Mutations in a minibinder against a Caenispirillum salinarum phasin domain-containing protein

The starting design was a 94-residue minibinder that laid two helices against a mostly helical target, a phasin domain-containing protein from Caenispirillum salinarum. All structures and binding effects described here were predicted by computation, and none was measured in a laboratory.

Target sequence: MADDAVKTQQKQADRAQQVTNEAETKMIEAGKHLRTEGFEIVQHGFRRWQEAQFEMMRAGSDIMLLQMDAMSKLSGVRKPEDAVAVSQDAMQAVQARMTEYMQRSADLAARQMQDMTEAFGARA

Starting binder sequence: LKKELSKVQAKYFQLKAKQLKLFIEFIDKFVELYDLMKKGSNPEKMKKLSKELEEIAKEMAKIAGQKFPLIIEANKLLQAVAAEIASSGSSSSS

The predicted pose of the binder on its target:
Amino acid sequence: MADDAVKTQQKQADRAQQVTNEAETKMIEAGKHLRTEGFEIVQHGFRRWQEAQFEMMRAGSDIMLLQMDAMSKLSGVRKPEDAVAVSQDAMQAVQARMTEYMQRSADLAARQMQDMTEAFGARA
Amino acid sequence: LKKELSKVQAKYFQLKAKQLKLFIEFIDKFVELYDLMKKGSNPEKMKKLSKELEEIAKEMAKIAGQKFPLIIEANKLLQAVAAEIASSGSSSSS
């Protein structure tokens, strides 16, 4: 009732999810369109760019949601030492997700270089 | 502190929605430019679309830069909330 900030946060999270769903649909539609009409290197380059952008935004969302989950758990904490434990677990989860993002970003960069090598310098 | 964290999270998701809308617009304009490139026609429209795509990409990067500090701030506020609860729940927990 007096939680206007929480109500606003929930509204913005819901809006972001709605736009996320719309973006996924657009990626699928664009992929179908480009697949039928074009230069393979442009198609692959655009797809890799889309994947990189979407993964960056997803990683940030995942981290924010981990923090929201931790806050929800803190609301139910009965012992002071459990609040510290919840916070430490959330910090470890955030660090793990950031590490995963960095690994996926490096993997996407490597795939992009492979796509370019195959397009311009195929040795087969 | 909890209210402050909620405001940071709300701002984060607001920026994410804005960035995603730009991402959708980029996709639409890129597909339009791609179709014009295949036809080899309408170079004035192709030039306009290329400039618009550049501006959208710049704005997306700007928003990405605004979102990162919010993740850091949210983490700091979460830790502060946990510490406040820990200290206010019992004076003998130290």

The binder's first helix made most of the contacts. Its Tyr12, Phe13, Leu20, Phe23, Phe26, Ile27 and Phe30 covered a largely nonpolar stretch that included target Met27, Phe46, Trp49, Met57 and Met64, while its Asp28 formed a salt bridge with target Lys26. The second helix rested Ala74 on target Met64 and reached target Met71 and Leu74 through Leu78, Val81 and Ile85. Each variant was compared with the parent sequence, the best design up to that point.

Variant 1. Tyr12Leu, Gln19Met, Lys21Arg and Ala74Asp together were expected to weaken binding greatly. No reliable bound structure emerged, so the new contacts were unknown. Leucine could not supply the ring that binder Tyr12 had laid on target Gly60, Ser61 and Met64, and aspartate put a charge where binder Ala74 had touched that methionine. Either might have hurt, but no single mutation could be blamed, and the parent was kept.

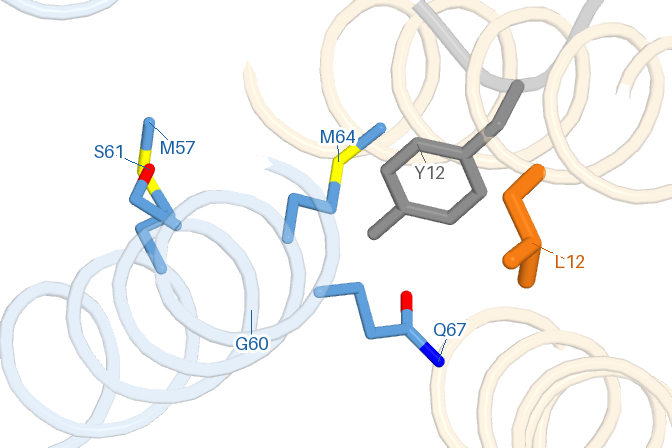
Tyr12Leu near target Gly60, Ser61 and Met64, with the old side chain gray, the new one orange and target residues blue. Each close-up shows one of several predicted models, with close polar atoms joined by dashes; some don't hold up in repeat predictions, and the text doesn't count them.

Variant 2. Phe68Tyr and Ala86Pro, when placed in the parent sequence, shifted predicted binding unfavorably. Binder position 68 had no consistent target contact with either ring. Binder Ala86 had grazed target Pro80, Ala83 and Val84, whereas proline packed on Pro80 alone. Proline lacks the amide hydrogen that a helix uses for hydrogen bonding, making it the likelier cause. Both mutations were dropped.

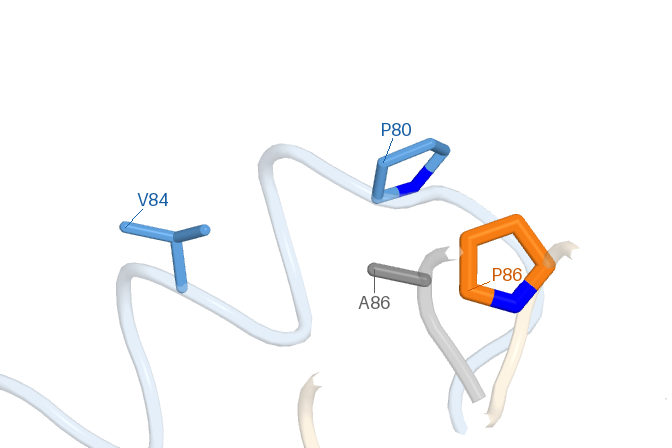
Ala86Pro beside target Pro80 and Val84.

Variant 3. Phe13Trp with Ala64Val: no real change in predicted binding. The binder's tryptophan kept the phenylalanine's contacts, including target Ala16, Met64 and Met68, and extended to target Gln9 and Ser61. Binder Val64 packed on target Met56, which alanine had only brushed. The larger side chains fitted but brought no evident benefit, and neither was kept.

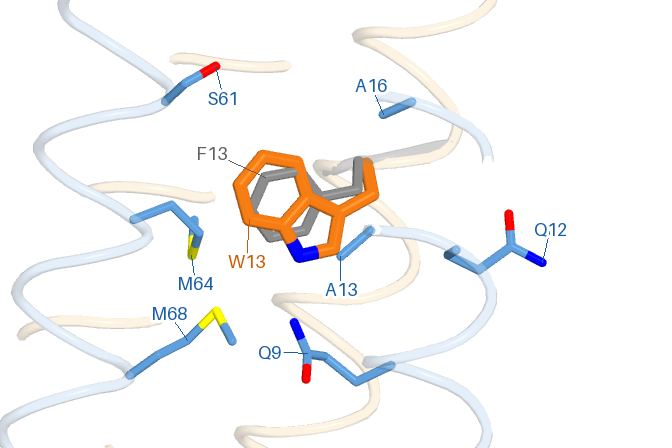
Phe13Trp among target Gln9, Ala16, Ser61, Met64 and Met68.

Variant 4. For Gln19His with Lys38Gln, the predicted outcome was essentially unchanged affinity. Binder His19 lay on target Met57 as glutamine had. Binder Gln38 gave up the lysine's salt bridge with target Glu37, but kept the hydrogen bond to that loop residue's backbone and added packing on target Phe39. The charge pair therefore seemed dispensable. The parent stayed.

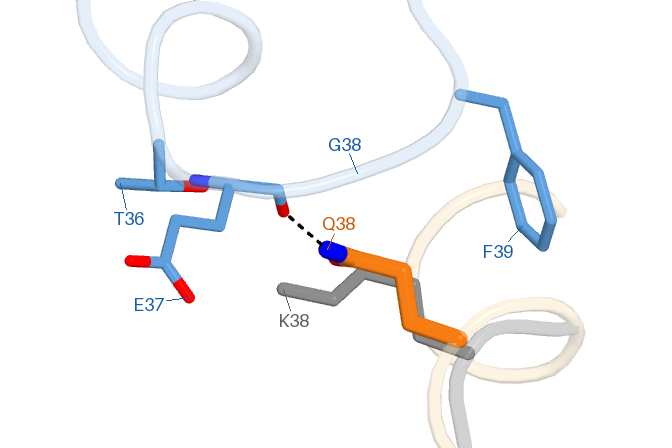
Lys38Gln beside target Glu37, Gly38 and Phe39.

Variant 5. Swapped into the parent sequence, Gln19His and Val81Ile did not appreciably alter modelled binding. Binder His19 again preserved the contact with target Met57. In the second helix, Val81 had touched target Met71 and Leu74, while the longer isoleucine touched only Met71. Both swaps roughly conserved the local chemistry, and this variant was set aside.

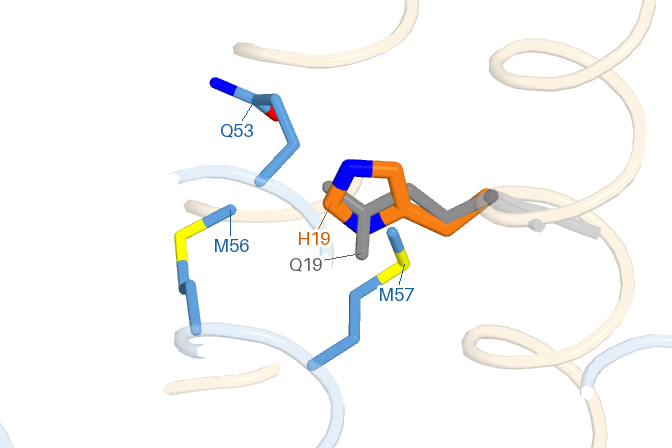
Gln19His near target Gln53, Met56 and Met57.

Variant 6. Ala10Ser was expected to leave binding about as it was. Binder Ala10 had packed on target Thr8, Gln9 and Gln12. Serine lost Gln12, and its hydroxyl found no hydrogen-bond partner on the target. This polar patch apparently accepted either small residue, and alanine was retained.

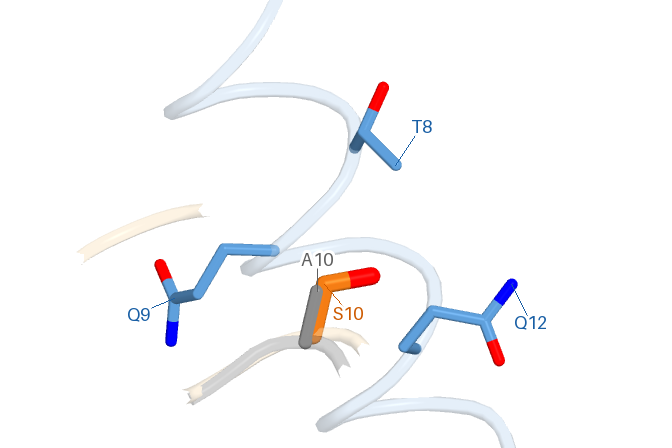
Ala10Ser against target Thr8, Gln9 and Gln12.

Variant 7. Ala86Pro, placed alone in the parent sequence, moved predicted binding in an unfavorable direction. Proline again packed on target Pro80, and binder Ile85 picked up target Val77. However, binder Ala10, Lys16 and Val81 lost their respective contacts with target Gln9, Ala16 and Met71. Proline may have distorted the end of the second helix and shifted the fit. It was rejected, and could by itself have accounted for the loss in variant 2.

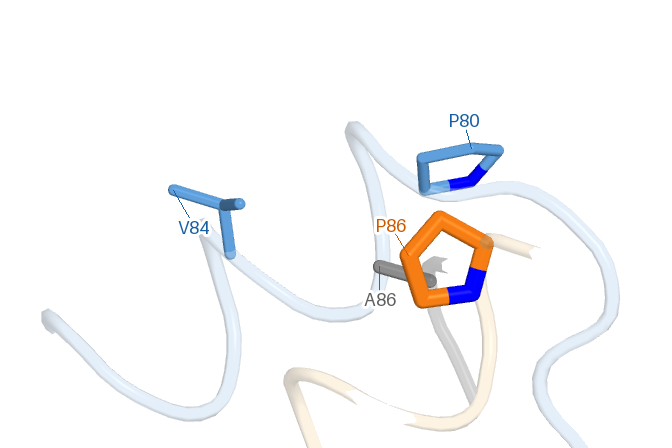
Ala86Pro near target Pro80 and Val84.

Variant 8. Ala17Gly, Ile24Val, Ile27Val and Asn75Tyr: about the same predicted binding. The first three trimmed the binder's first helix. Gly17 lost the packing on target Arg15 and Ala16, Val24 lost target Glu22, Ala23 and Lys26, and Val27 kept target Phe46 but not Met27. Meanwhile binder Tyr75, replacing an asparagine that had skimmed target Gln67, reached target Met91, Val94, Gln95 and Met98. Gains and losses may have cancelled, and nothing was carried forward.

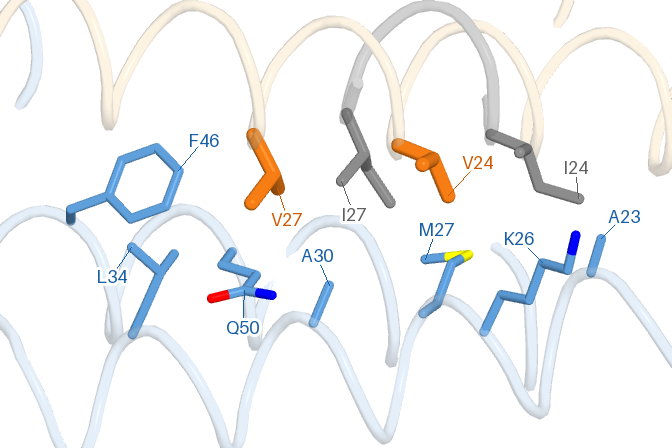
Ile27Val and Ile24Val near target Ala23, Lys26, Met27 and Phe46.

Variant 9. For Ser6Val, the prediction was little or no change in affinity. The binder's valine kept the serine's contacts with target Ala5 and Val6 and added target Gln9, while binder Ala10 lost target Gln12. Extra nonpolar surface at this end of the interface seemed to matter little, so serine stayed.

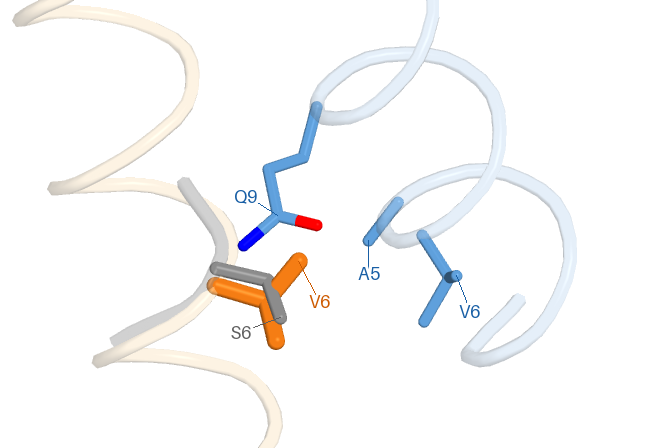
Ser6Val beside target Ala5, Val6 and Gln9.

Variant 10. Introduced into the parent sequence, Phe30Leu impaired modelled binding. Binder Phe30 had spanned target Leu34, Val42 and Phe46, but leucine reached only Phe46. A new hydrogen bond from binder Ser6 to target Gln9 did not make up the difference. The hydrophobic patch probably needed the ring's breadth, and phenylalanine was kept.

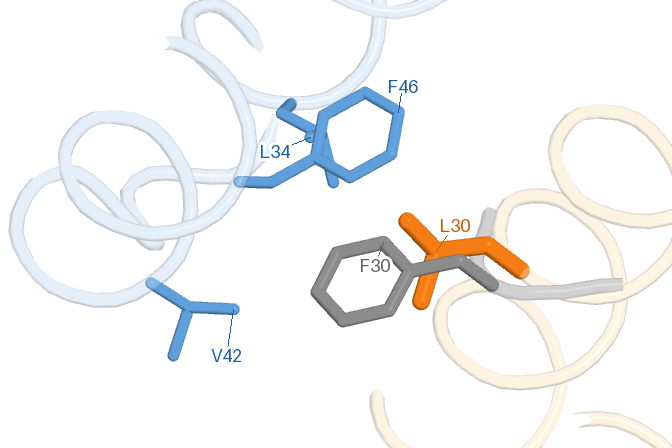
Phe30Leu facing target Leu34, Val42 and Phe46.

Variant 11. Gln9Leu was expected to have little effect on binding. Leucine suited target Met64 and Met68, on which the binder's glutamine had already packed, and it also touched target Gln9. However, binder Phe13 lost target Met68, and binder Lys2 and Val81 lost target Met71. Packing appeared to have been redistributed, and the mutation was not adopted.

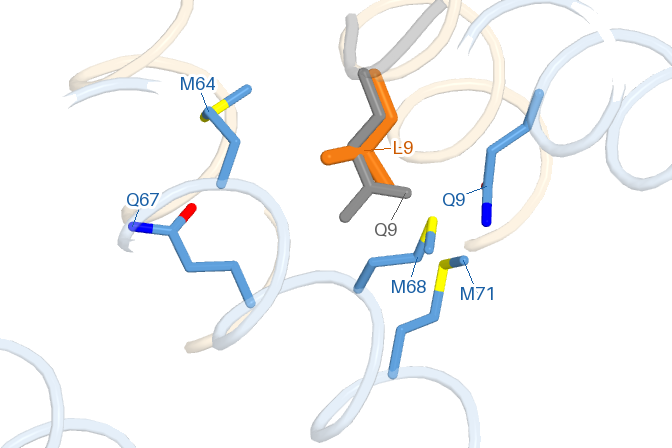
Gln9Leu near target Gln9, Met64 and Met68.

Variant 12. Gln14His and Leu78Ile, when placed in the parent sequence, left predicted binding roughly where it was. Binder His14 packed on target Gln12, which glutamine had scarcely reached. Binder Ile78 kept target Gln67 and Ala70 but lost Met71, perhaps because it branches closer to the backbone than leucine. The parent was retained.

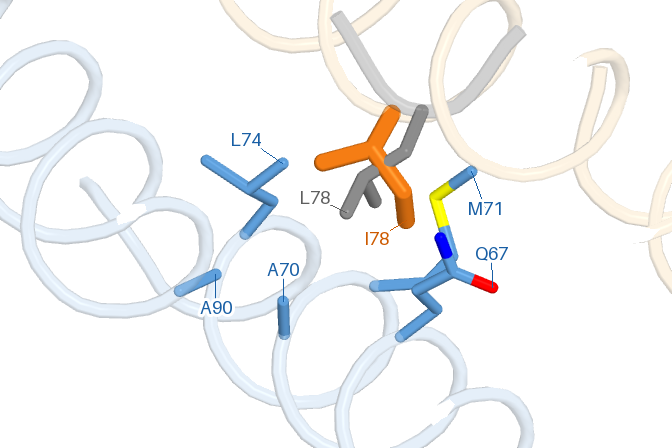
Leu78Ile near target Gln67, Ala70 and Met71.

Variant 13. Ala74Ser: a better binder, by prediction. Serine preserved the alanine's packing on target Met64 and added a hydrogen bond to target Gln67, although binder Lys2 and Val81 lost target Met71. A small, uncharged hydroxyl probably suited this boundary between a methionine and an amide, unlike the charged aspartate included in variant 1. This became the parent sequence.

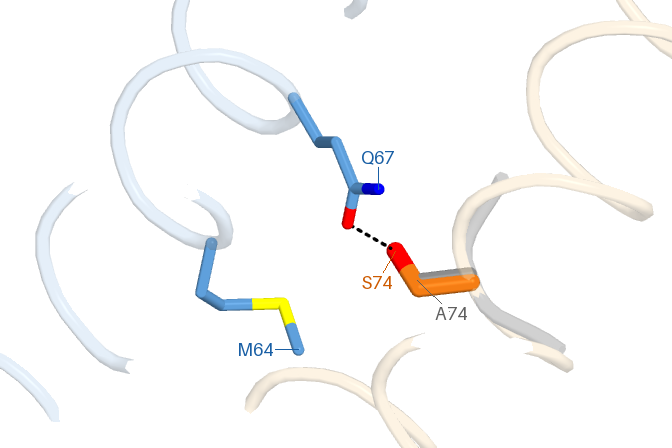
Ala74Ser beside target Met64 and Gln67.

Variant 14. For Ala17Ser, the computed outcome was no clear change in affinity. Binder Ala17 had made only glancing contact with target Arg15, Ala16 and Val19 in the new parent. Serine formed a hydrogen bond to the backbone of target Ala16, but that bond may have merely replaced one with water. The mutation was not kept.

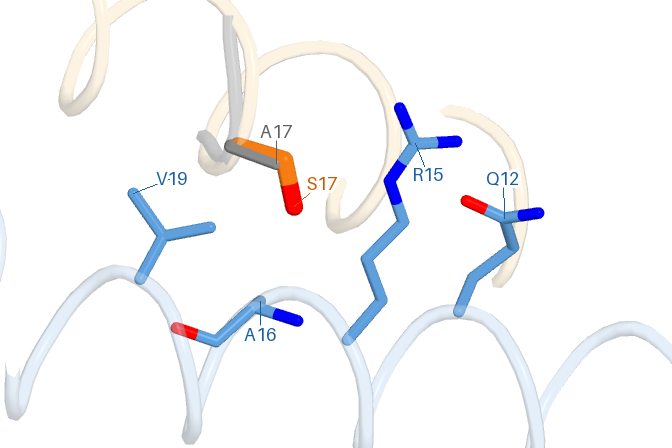
Ala17Ser near target Arg15, Ala16 and Val19.

Variant 15. Swapped into the parent sequence, Tyr12Phe and Asn75Gln boosted predicted binding. Binder Phe12 kept the ring's packing on target Gly60, Ser61 and Met64 while losing the tyrosine's backbone hydrogen bonds, which suggested that the hydroxyl was unnecessary. Binder Gln75, longer than asparagine, turned a marginal contact with target Gln67 into a hydrogen bond. The backbone of binder Ile71 also bonded to that residue. The mutations were not tested separately, and both entered the parent.

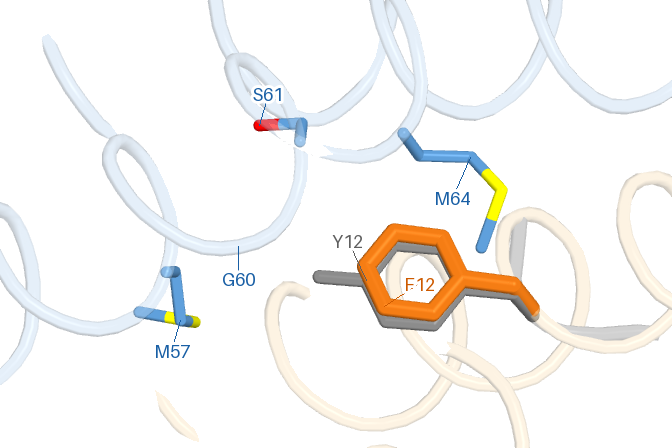
Tyr12Phe against target Gly60, Ser61 and Met64.

Variant 16. Ser6Tyr was expected to leave binding largely as it stood. Binder Ser6 had touched only target Ala5 in this parent, whereas tyrosine also reached target Val6, Gln9 and Met71. As with valine at this position, broader contact brought no clear predicted gain, and the parent was unchanged.

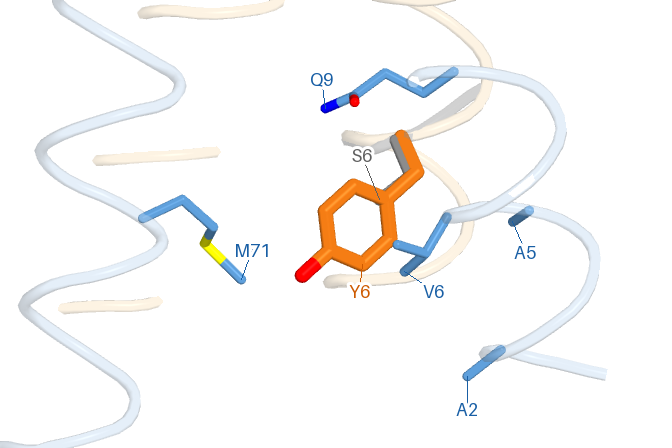
Ser6Tyr near target Ala5, Val6, Gln9 and Met71.

Variant 17. Ser6Tyr, Ala17Thr, Lys38Asn and Val81Ile, placed together in the parent sequence, shifted predicted binding favorably. Binder Tyr6 extended from target Ala5 to Val6 and Met71, and binder Ile81 moved from target Leu74 onto Met71. Binder Thr17 packed on target Arg15 and hydrogen-bonded to the backbone of Ala16, where alanine had only packed. Binder Asn38 kept the contact with target Phe39 and hydrogen-bonded to Glu37. Tyr6 alone had not helped, so the gain presumably needed one or more of the others. All four were carried forward.

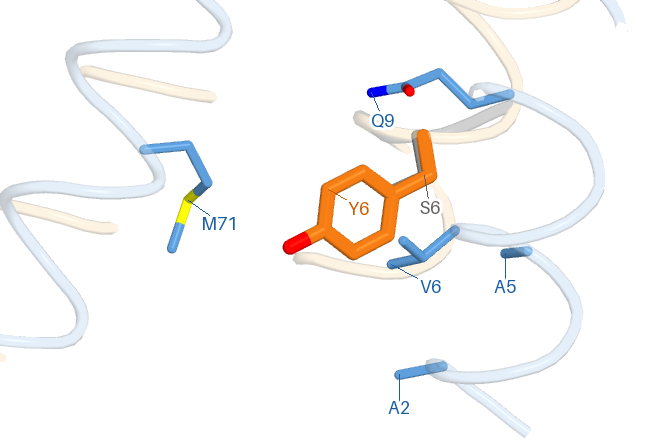
Ser6Tyr beside target Ala5, Val6 and Met71.

Variant 18. Met37Ala with Leu78Ile: no appreciable change in predicted binding. Binder Ala37 nearly lost the methionine's contact with target Phe39. Binder Ile78 kept target Ala70 and traded Met71 and Leu74 for Gln67. The contacts did not explain why shedding this nonpolar packing cost so little. Neither mutation was kept.

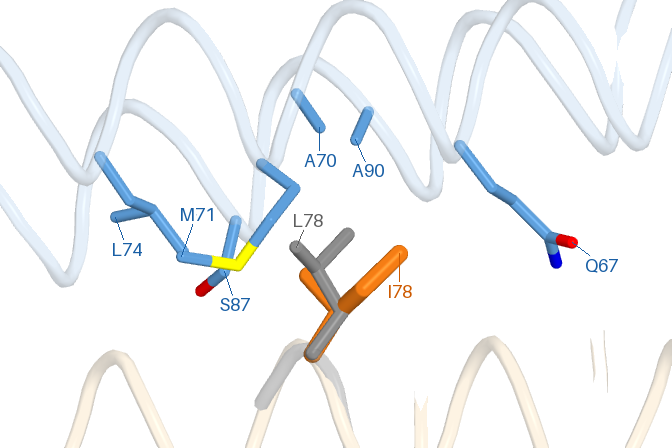
Leu78Ile near target Gln67, Ala70, Met71 and Leu74.

The best design overall was variant 17, which carried Ser6Tyr, Tyr12Phe, Ala17Thr, Lys38Asn, Ala74Ser, Asn75Gln and Val81Ile. It was predicted to bind far better than the starting design, with a confidently modelled interface.

Final binder sequence: LKKELYKVQAKFFQLKTKQLKLFIEFIDKFVELYDLMNKGSNPEKMKKLSKELEEIAKEMAKIAGQKFPLIIESQKLLQAIAAEIASSGSSSSS

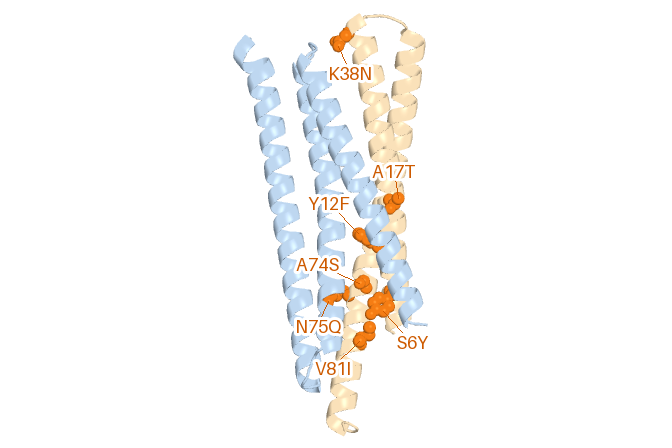
The final complex, with the target pale blue, the binder pale orange and side chains that differ from the start as orange spheres.

The predictions favored a long hydrophobic face on the binder's first helix. That meant aromatic rings at binder positions 12 and 13, near target Met64, and the full phenylalanine at 30, against target Val42 and Phe46. Binder Leu20, Phe23 and Phe26 covered target Met57, Trp49 and Phe46 between them, though they were never varied. On the second helix, aliphatic residues at 78, 81 and 85 lay against target Met71 and Leu74.

Beside this core, the predictions favored neutral hydrogen-bonding groups directed at target Gln67. Serine at binder position 74 was the best-supported case, and glutamine at 75 accompanied a further predicted gain. Threonine at 17 and asparagine at 38 belonged to an improved combination, without separate evidence for either. Extra bulk at 6 or 13 did not suffice. The mutations to avoid were proline at 86 and a smaller side chain at 30 and, less certainly, aspartate at 74 or loss of the ring at 12.